# Replacements in a minibinder against interleukin 17D

The target is interleukin 17D from Archelosauria.

Target sequence: MHLKVEAAAQVLLGFAFCQTFGAHIPCREPSDAELESMLSRHLAPGVSLLAPMKDVLPDQDLKSCPVNVSQTSSRLQDRSASPWSYRVNEDPRRYPRRVLEAYCLCEGCLVDRQEDRSVQSEPFYQEVPVLQKSGRCEAGQYVYQPSRLQVAQFCICTFP

Starting binder sequence: RPPINNIYVGLYFDKDKDRYVVALFYYDEPMEPENYGPLQEFYTKEAAEAYYEKVKKLIDSFN

Structure prediction before any mutation:
Amino acid sequence: MHLKVEAAAQVLLGFAFCQTFGAHIPCREPSDAELESMLSRHLAPGVSLLAPMKDVLPDQDLKSCPVNVSQTSSRLQDRSASPWSYRVNEDPRRYPRRVLEAYCLCEGCLVDRQEDRSVQSEPFYQEVPVLQKSGRCEAGQYVYQPSRLQVAQFCICTFP
Amino acid sequence: RPPINNIYVGLYFDKDKDRYVVALFYYDEPMEPENYGPLQEFYTKEAAEAYYEKVKKLIDSFN
Repeated sequence: MHLKVEAAAQVLLGFAFCQTFGAHIPCREPSDAELESMLSRHLAPGVSLLAPMKDVLPDQDLKSCPVNVSQTSSRLQDRSASPWSYRVNEDPRRYPRRVLEAYCLCEGCLVDRQEDRSVQSEPFYQEVPVLQKSGRCEAGQYVYQPSRLQVAQFCICTFP
Repeated sequence: RPPINNIYVGLYFDKDKDRYVVALFYYDEPMEPENYGPLQEFYTKEAAEAYYEKVKKLIDSFN
């Protein structure tokens, strides 16, 4: 009887020691459907999510200021006095992981296809609702919390 | 003295998406799909109008 009690106590102590020093607990990612639902609940009433990344693809290479270029495109970003393009803002700890953001092609603004540096191209930012991955794990899933991301939407010409 | 900006913000209803859209438009051009860039979409007109007024005021403050 004493030997069984000692053996049981040693095994229990081993389990308690492992639990006390706890290893990093592995967690699962929520599904995209779950994350989209969570994000939608934090939108203002009557607001829908804007088009997903797969509807608009950024250019592969970063563009430069189109000085002396006759625009044949009808796209706003190409014809603006403060032209812009898009790039991917990616964060593996955020939902959505990828967000398209605008970037200005010129430092100044275009006047008669020439860069006028007495004015400047400036990004127009808007806050975009997102979910940010926390370090917490609940019910075997990572906890995401509502957050906001400043995302350039287009460029506008301003005085410095 | 405001700079030369040739775009403006507008509000329309997209029948195909069943959504109200606040978007940028190229100055004085018809509303063709290639001539505008959506900023935000809405299920209700009221939400779209509120956002439109907010963005319009911000853009006008730069002009």

All structures and binding changes described here are computational predictions, not experimental observations.

## Round 1: F42V/I59V

In the starting binder, strand residue F42 rests on target V47, and helix residue I59 on target F124, F154 and I156. F42V/I59V shifts predicted binding unfavorably, and the start remains the running best. The variant cannot be placed reliably, so loss of hydrophobic bulk is only a possible explanation.

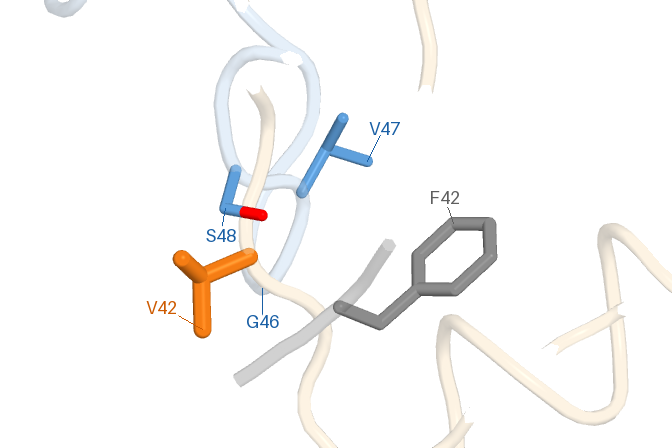
F42V, overlaid on the earlier design's pose, with the old side chain gray, the new one orange and target G46, V47 and S48 blue. Dashes in these pictures mark polar contacts in a single prediction; the text counts only contacts that most of the models share.

## Round 2: E41Y/L58Y

Binder strand residue E41 pairs with the backbone of target S48 and touches target L50, while helix residue L58 meets target F124. There is reason to expect stronger binding from E41Y/L58Y, which becomes the running best. Y41 keeps the pairing and adds target P52, Y58 adds target I156, and binder K17 and R19 now reach target L50. Either ring may help by covering more nonpolar surface.

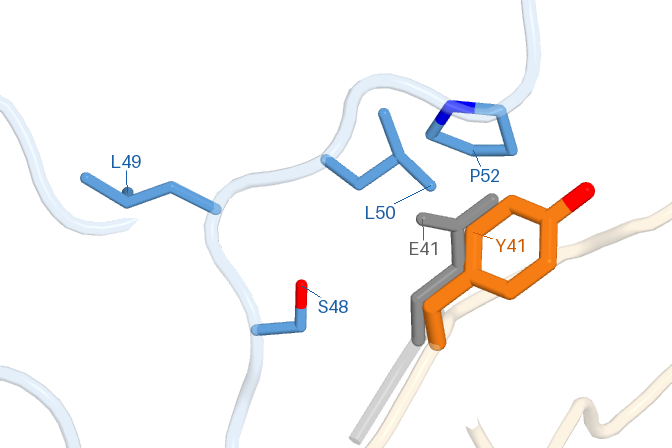
E41Y with target S48, L49, L50 and P52.

## Round 3: K17A

Binder loop residue K17 lies against target L50. Predicted affinity is maintained following K17A, and the running best is unchanged. Alanine makes no lasting contact, suggesting that the lysine contributes little.

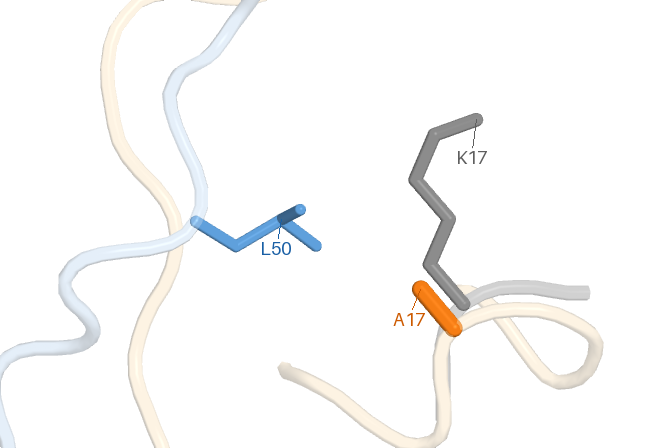
K17A with target L50.

## Round 4: N5W

Binder loop residue N5 touches target I156 and C157 and hydrogen-bonds to the latter's backbone. With N5W, modelled binding deteriorates versus the running best, so N5 stays. Tryptophan only grazes target C157, and binder N6 and I7 lose their respective contacts with target R79 and F154. The large ring probably unsettles the loop as well as removing its hydrogen bond.

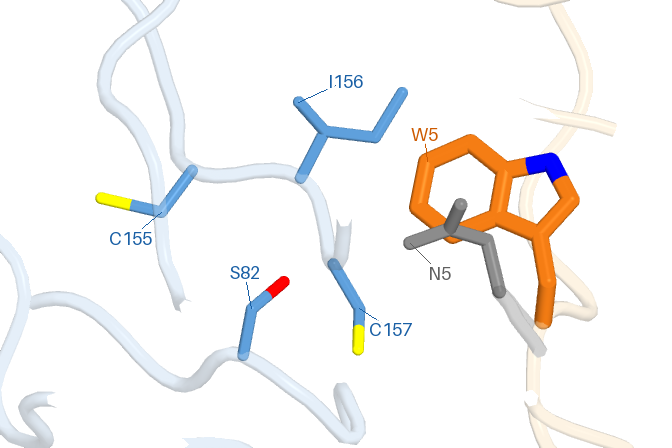
N5W with target S82, C155, I156 and C157.

## Round 5: N5Y

Tyrosine replaces the same asparagine beside target I156 and C157. The prediction for N5Y is a probable loss of affinity, and it is set aside. Y5 touches target C157 and F159 without the backbone bond, and the same neighboring contacts disappear. The site appears to suit a compact amide better than a ring.

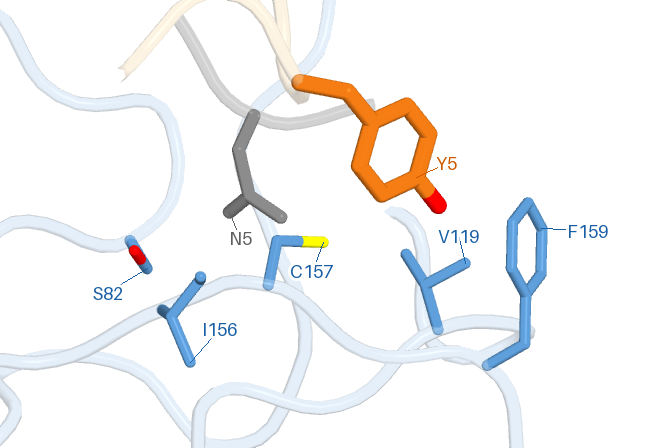
N5Y with target S82, V119, I156, C157 and F159.

## Round 6: N6Y/V55I

Binder loop residue N6 hydrogen-bonds to the backbone of target R79 and A81, and helix residue V55 touches target F124 and F154. N6Y/V55I is predicted to be affinity-preserving and is not carried forward. Y6 has no persistent contact, and I55 keeps only target F124. The N6 bonds seem dispensable, unless the replacements offset each other.

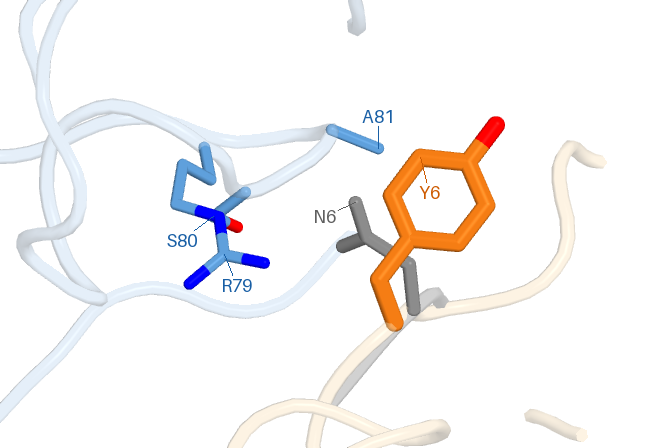
N6Y with target R79, S80 and A81.

## Round 7: Q40D

Binder strand residue Q40 hydrogen-bonds to target Q126 and the backbone of target S48. Placed in the running best, Q40D shifts computed binding unfavorably and is dropped. Aspartate bonds to both residues, but no longer to the serine's backbone, and binder K17 and R19 disengage. Its shorter reach or its charge may be responsible.

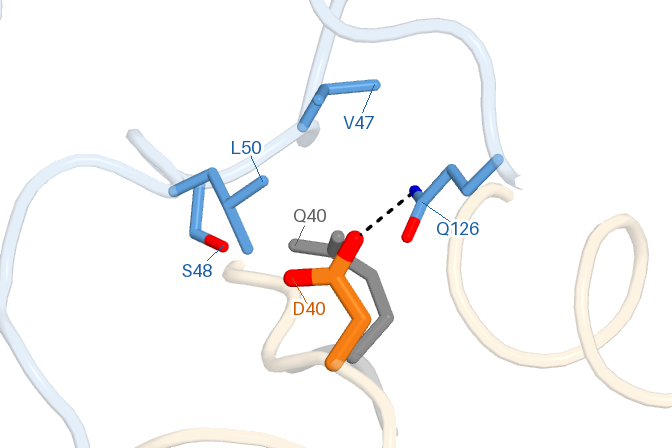
Q40D with target V47, S48, L50 and Q126.

## Round 8: Y26L

Binder strand residue Y26 lies against target L76 and R79, hydrogen-bonding to the arginine's backbone. Y26L is expected to strengthen binding and enters the running best. Leucine touches both residues without the hydrogen bond. It may fit more easily, although the contacts alone do not explain the gain.

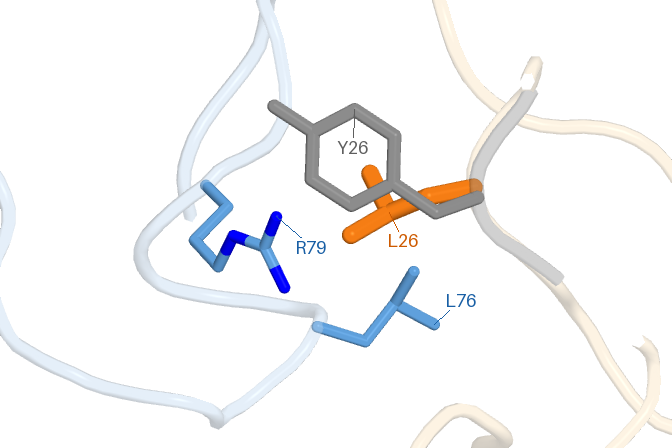
Y26L with target L76 and R79.

## Round 9: Y41I/F42M

Binder Y41 pairs with target S48 and covers target L50 and P52, while neighboring F42 meets target V47. Predicted affinity decreases following Y41I/F42M, so both aromatics stay. M42 still reaches target V47, but I41 only brushes target G46 and S48. Lost pairing and packing at position 41 is a plausible cause, though neither replacement is tested alone.

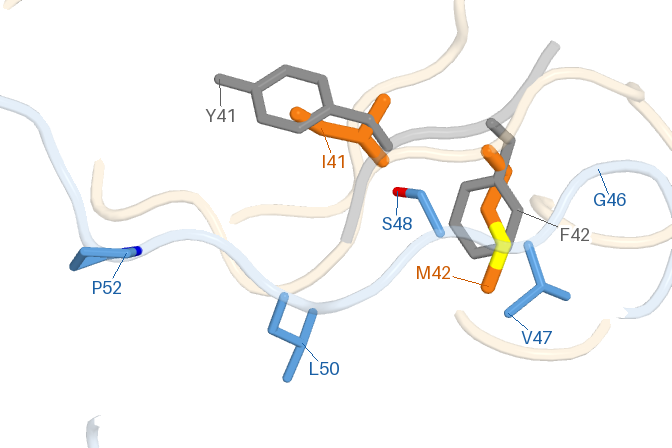
Y41I/F42M with target G46, V47, S48, L50 and P52.

## Round 10: F62K

Near the end of the binder helix, F62 touches target I156 and T158. With F62K, modelled binding improves over the running best, and the lysine is kept. It retains both contacts and forms a salt bridge with target E122, which also gains a hydrogen bond from binder Y58. Lysine probably suits this spot by combining a nonpolar stem with a complementary charge.

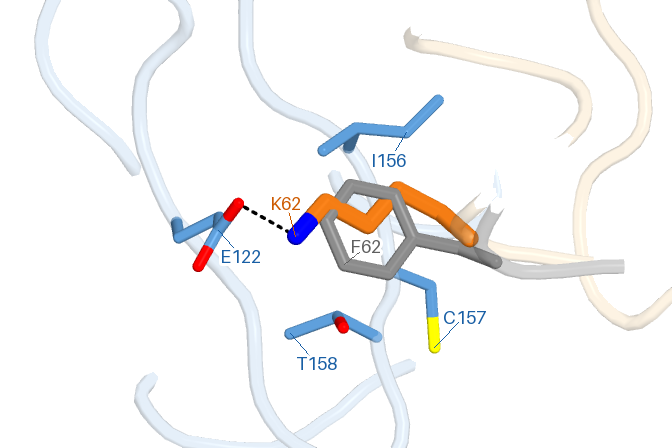
F62K with target E122, I156, C157 and T158.

## Round 11: Y36A/G37L

Binder loop residue Y36 has no lasting target contact, and strand residue G37 only skims target L76. Y36A/G37L is predicted to bring a likely gain in affinity and becomes the running best. A36 remains out of contact, L37 and binder I7 settle against target L76, and binder D28 forms a salt bridge with target R79. Better burial of the target leucine may explain the pair's effect.

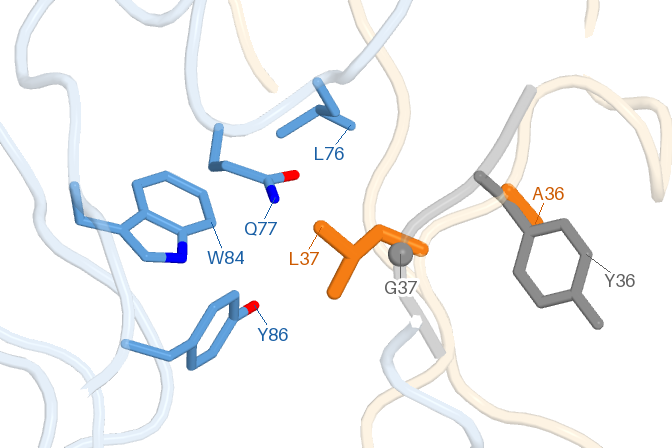
Y36A/G37L with target L76, Q77, W84 and Y86.

## Round 12: A47L/Y58R

In the binder helix, A47 touches target G46, while Y58 bonds to target E122 and covers target F124 and I156. A47L/Y58R is predicted to be strongly affinity-lowering and is discarded. R58 forms a salt bridge with target E122, but it and binder N5 and I7 all lose target I156. Charge pairing may not repay that packing, although L47, still against target G46, could also contribute.

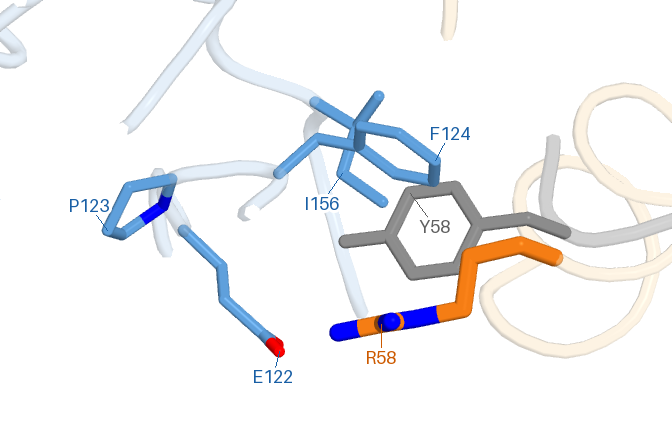
Y58R with target E122, P123, F124 and I156.

## Round 13: E29H

Binder loop residue E29 forms a salt bridge with target R79. E29H leaves predicted binding where it was and is not adopted. Histidine makes no stable contact, and the bridge from binder D28 also lapses. These charge pairs seem to add little, perhaps because water competes for them.

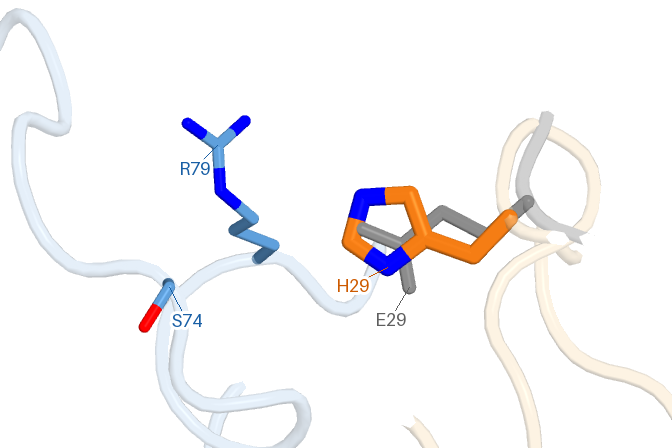
E29H with target S74 and R79.

## Round 14: F25V/L39M

In the binder sheet, F25 grazes target L76 and L39 rests on target F154. F25V/L39M is expected to make binding neither stronger nor weaker, so the running best stands. V25 remains marginal, while M39 adds target F124 as binder V55 loses it. Packing appears to be redistributed without net benefit.

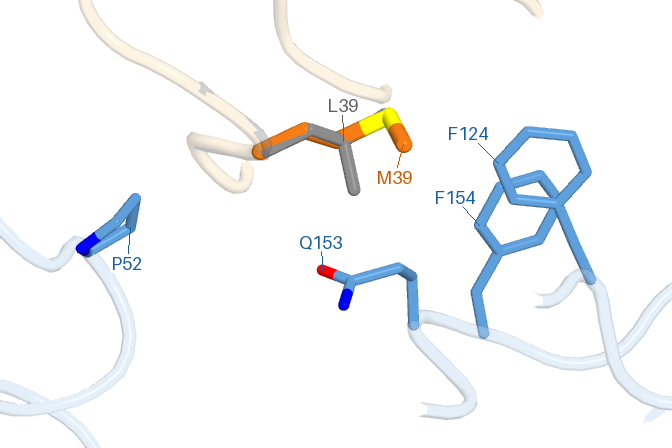
L39M with target P52, F124, Q153 and F154.

## Round 15: I4R/N5F

Binder loop residue I4 touches target C157, T158 and F159, beside the bond from N5 to the target backbone. Computed affinity decreases following I4R/N5F, and neither replacement is kept. R4 trades target T158 for V119, while F5 touches only target C157 and lacks the bond. This fits the earlier aromatics at position 5, without excluding a cost from arginine.

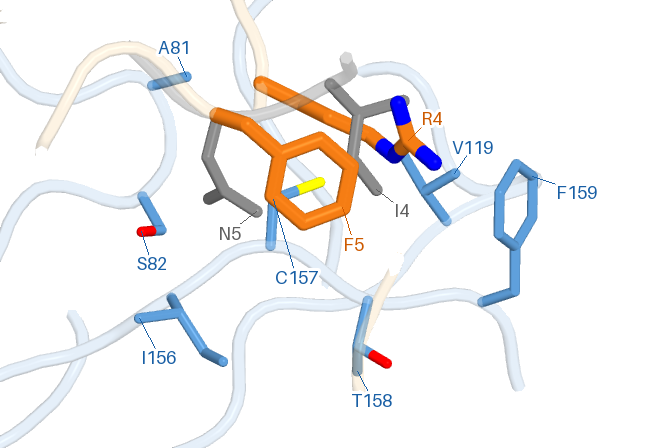
I4R/N5F with target V119, I156, C157, T158 and F159.

## Round 16: Y43E

Binder loop residue Y43 pairs with the backbone of target G46 and lies along target G46, V47 and S48. With Y43E, modelled binding holds steady, and the running best is retained. Glutamate loses target V47 but preserves the pairing, which probably matters more than the side chain.

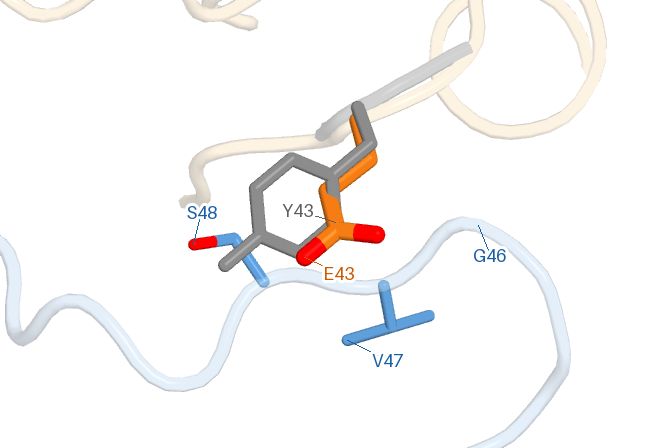
Y43E with target G46, V47 and S48.

## Round 17: L24A/Y58T

Binder strand residue L24 contacts target L76, W84 and F154, while Y58 spans target E122, F124 and I156. The prediction for L24A/Y58T is a large loss of affinity, and the pair is rejected. A24 scarcely reaches target L76, T58 keeps only target F124, and binder I7 and I59 lose target I156. Shortening both side chains probably leaves the hydrophobic interface underfilled, though their shares are unknown.

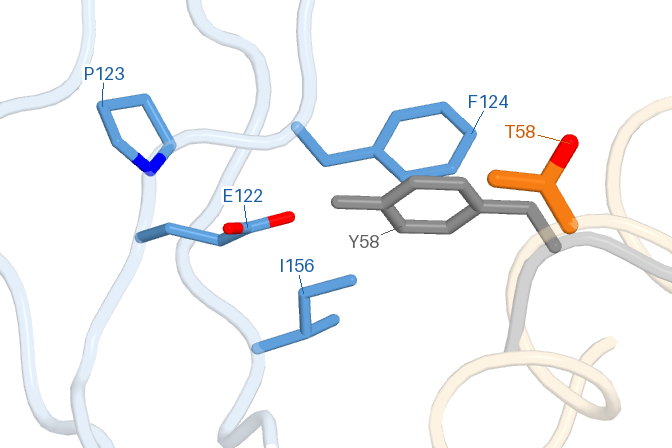
Y58T with target E122, P123, F124 and I156.

## Round 18: Y51M/Y58F

Binder helix residues Y51 and Y58 hydrogen-bond to target Q126 and E122, respectively. Y51M/Y58F is computed to be affinity-preserving and is not taken up. Both bonds vanish, but M51 still touches target Q126 and F58 covers target F124 and I156. At position 58, the ring seems more important than the hydroxyl.

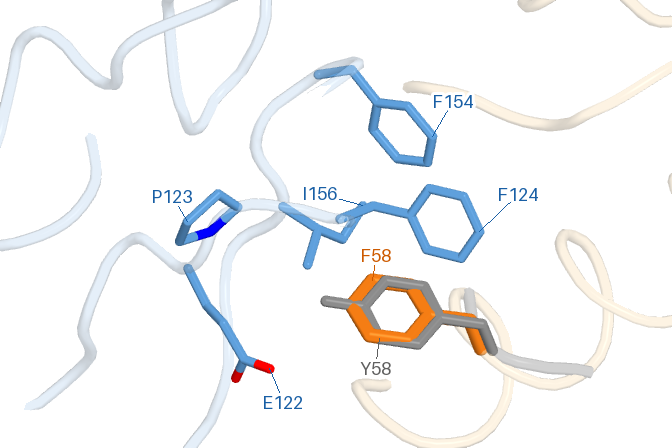
Y58F with target E122, P123, F124, F154 and I156.

## Round 19: I59V

Binder helix residue I59 sits against target F154 and I156. I59V leaves predicted binding about where it was, and isoleucine stays. Valine preserves both contacts. This tolerance points toward F42V as the liability in round 1, although the surrounding sequence has since changed.

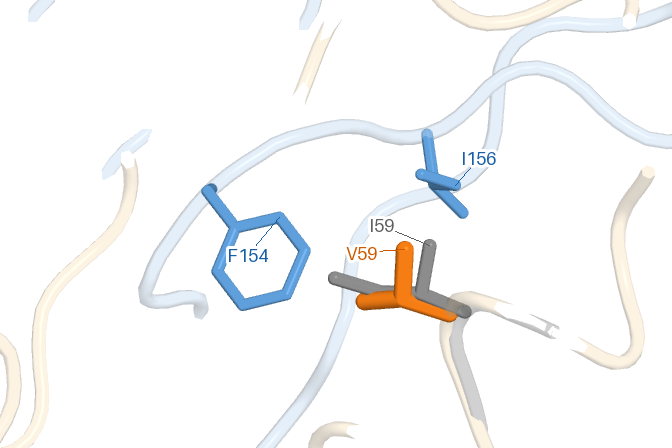
I59V with target F154 and I156.

## Overall best design

The best design carries Y26L/Y36A/G37L/E41Y/L58Y/F62K. It is predicted to bind far better than the start, with a confidently modelled interface.

Final binder sequence: RPPINNIYVGLYFDKDKDRYVVALFLYDEPMEPENALPLQYFYTKEAAEAYYEKVKKYIDSKN

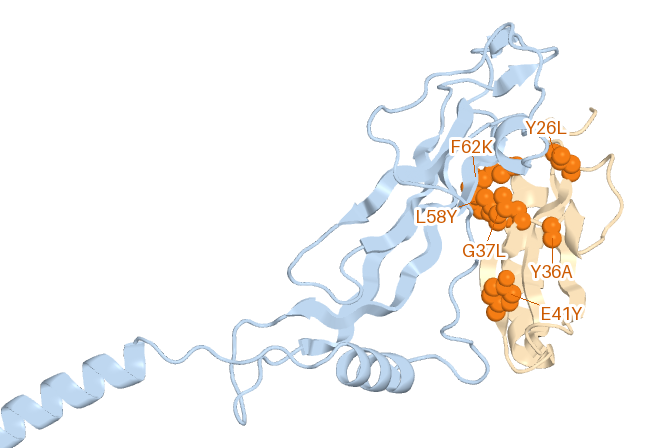
The final complex, with the target pale blue, the binder pale orange and side chains that differ from the start as orange spheres.

## What the target wants from a binder

The predictions favor hydrophobic coverage of target L76, F124, F154 and I156, supplied by leucines at binder positions 24, 26 and 37, an aromatic ring at 58, and isoleucine or valine at 59. They also favor backbone pairing from binder positions 41 and 43 to target S48 and G46, with aromatics at 41 and 42. The preferred polar residues are binder N5 and Q40, which reach the target backbone, and K62 beside target E122.

Binder positions 6, 17, 29 and 43 appear to tolerate side-chain changes. The predictions argue against aromatics at 5, aspartate at 40 and, on the evidence of paired replacements only, shrinking L24 or removing the rings at 41, 42 and 58.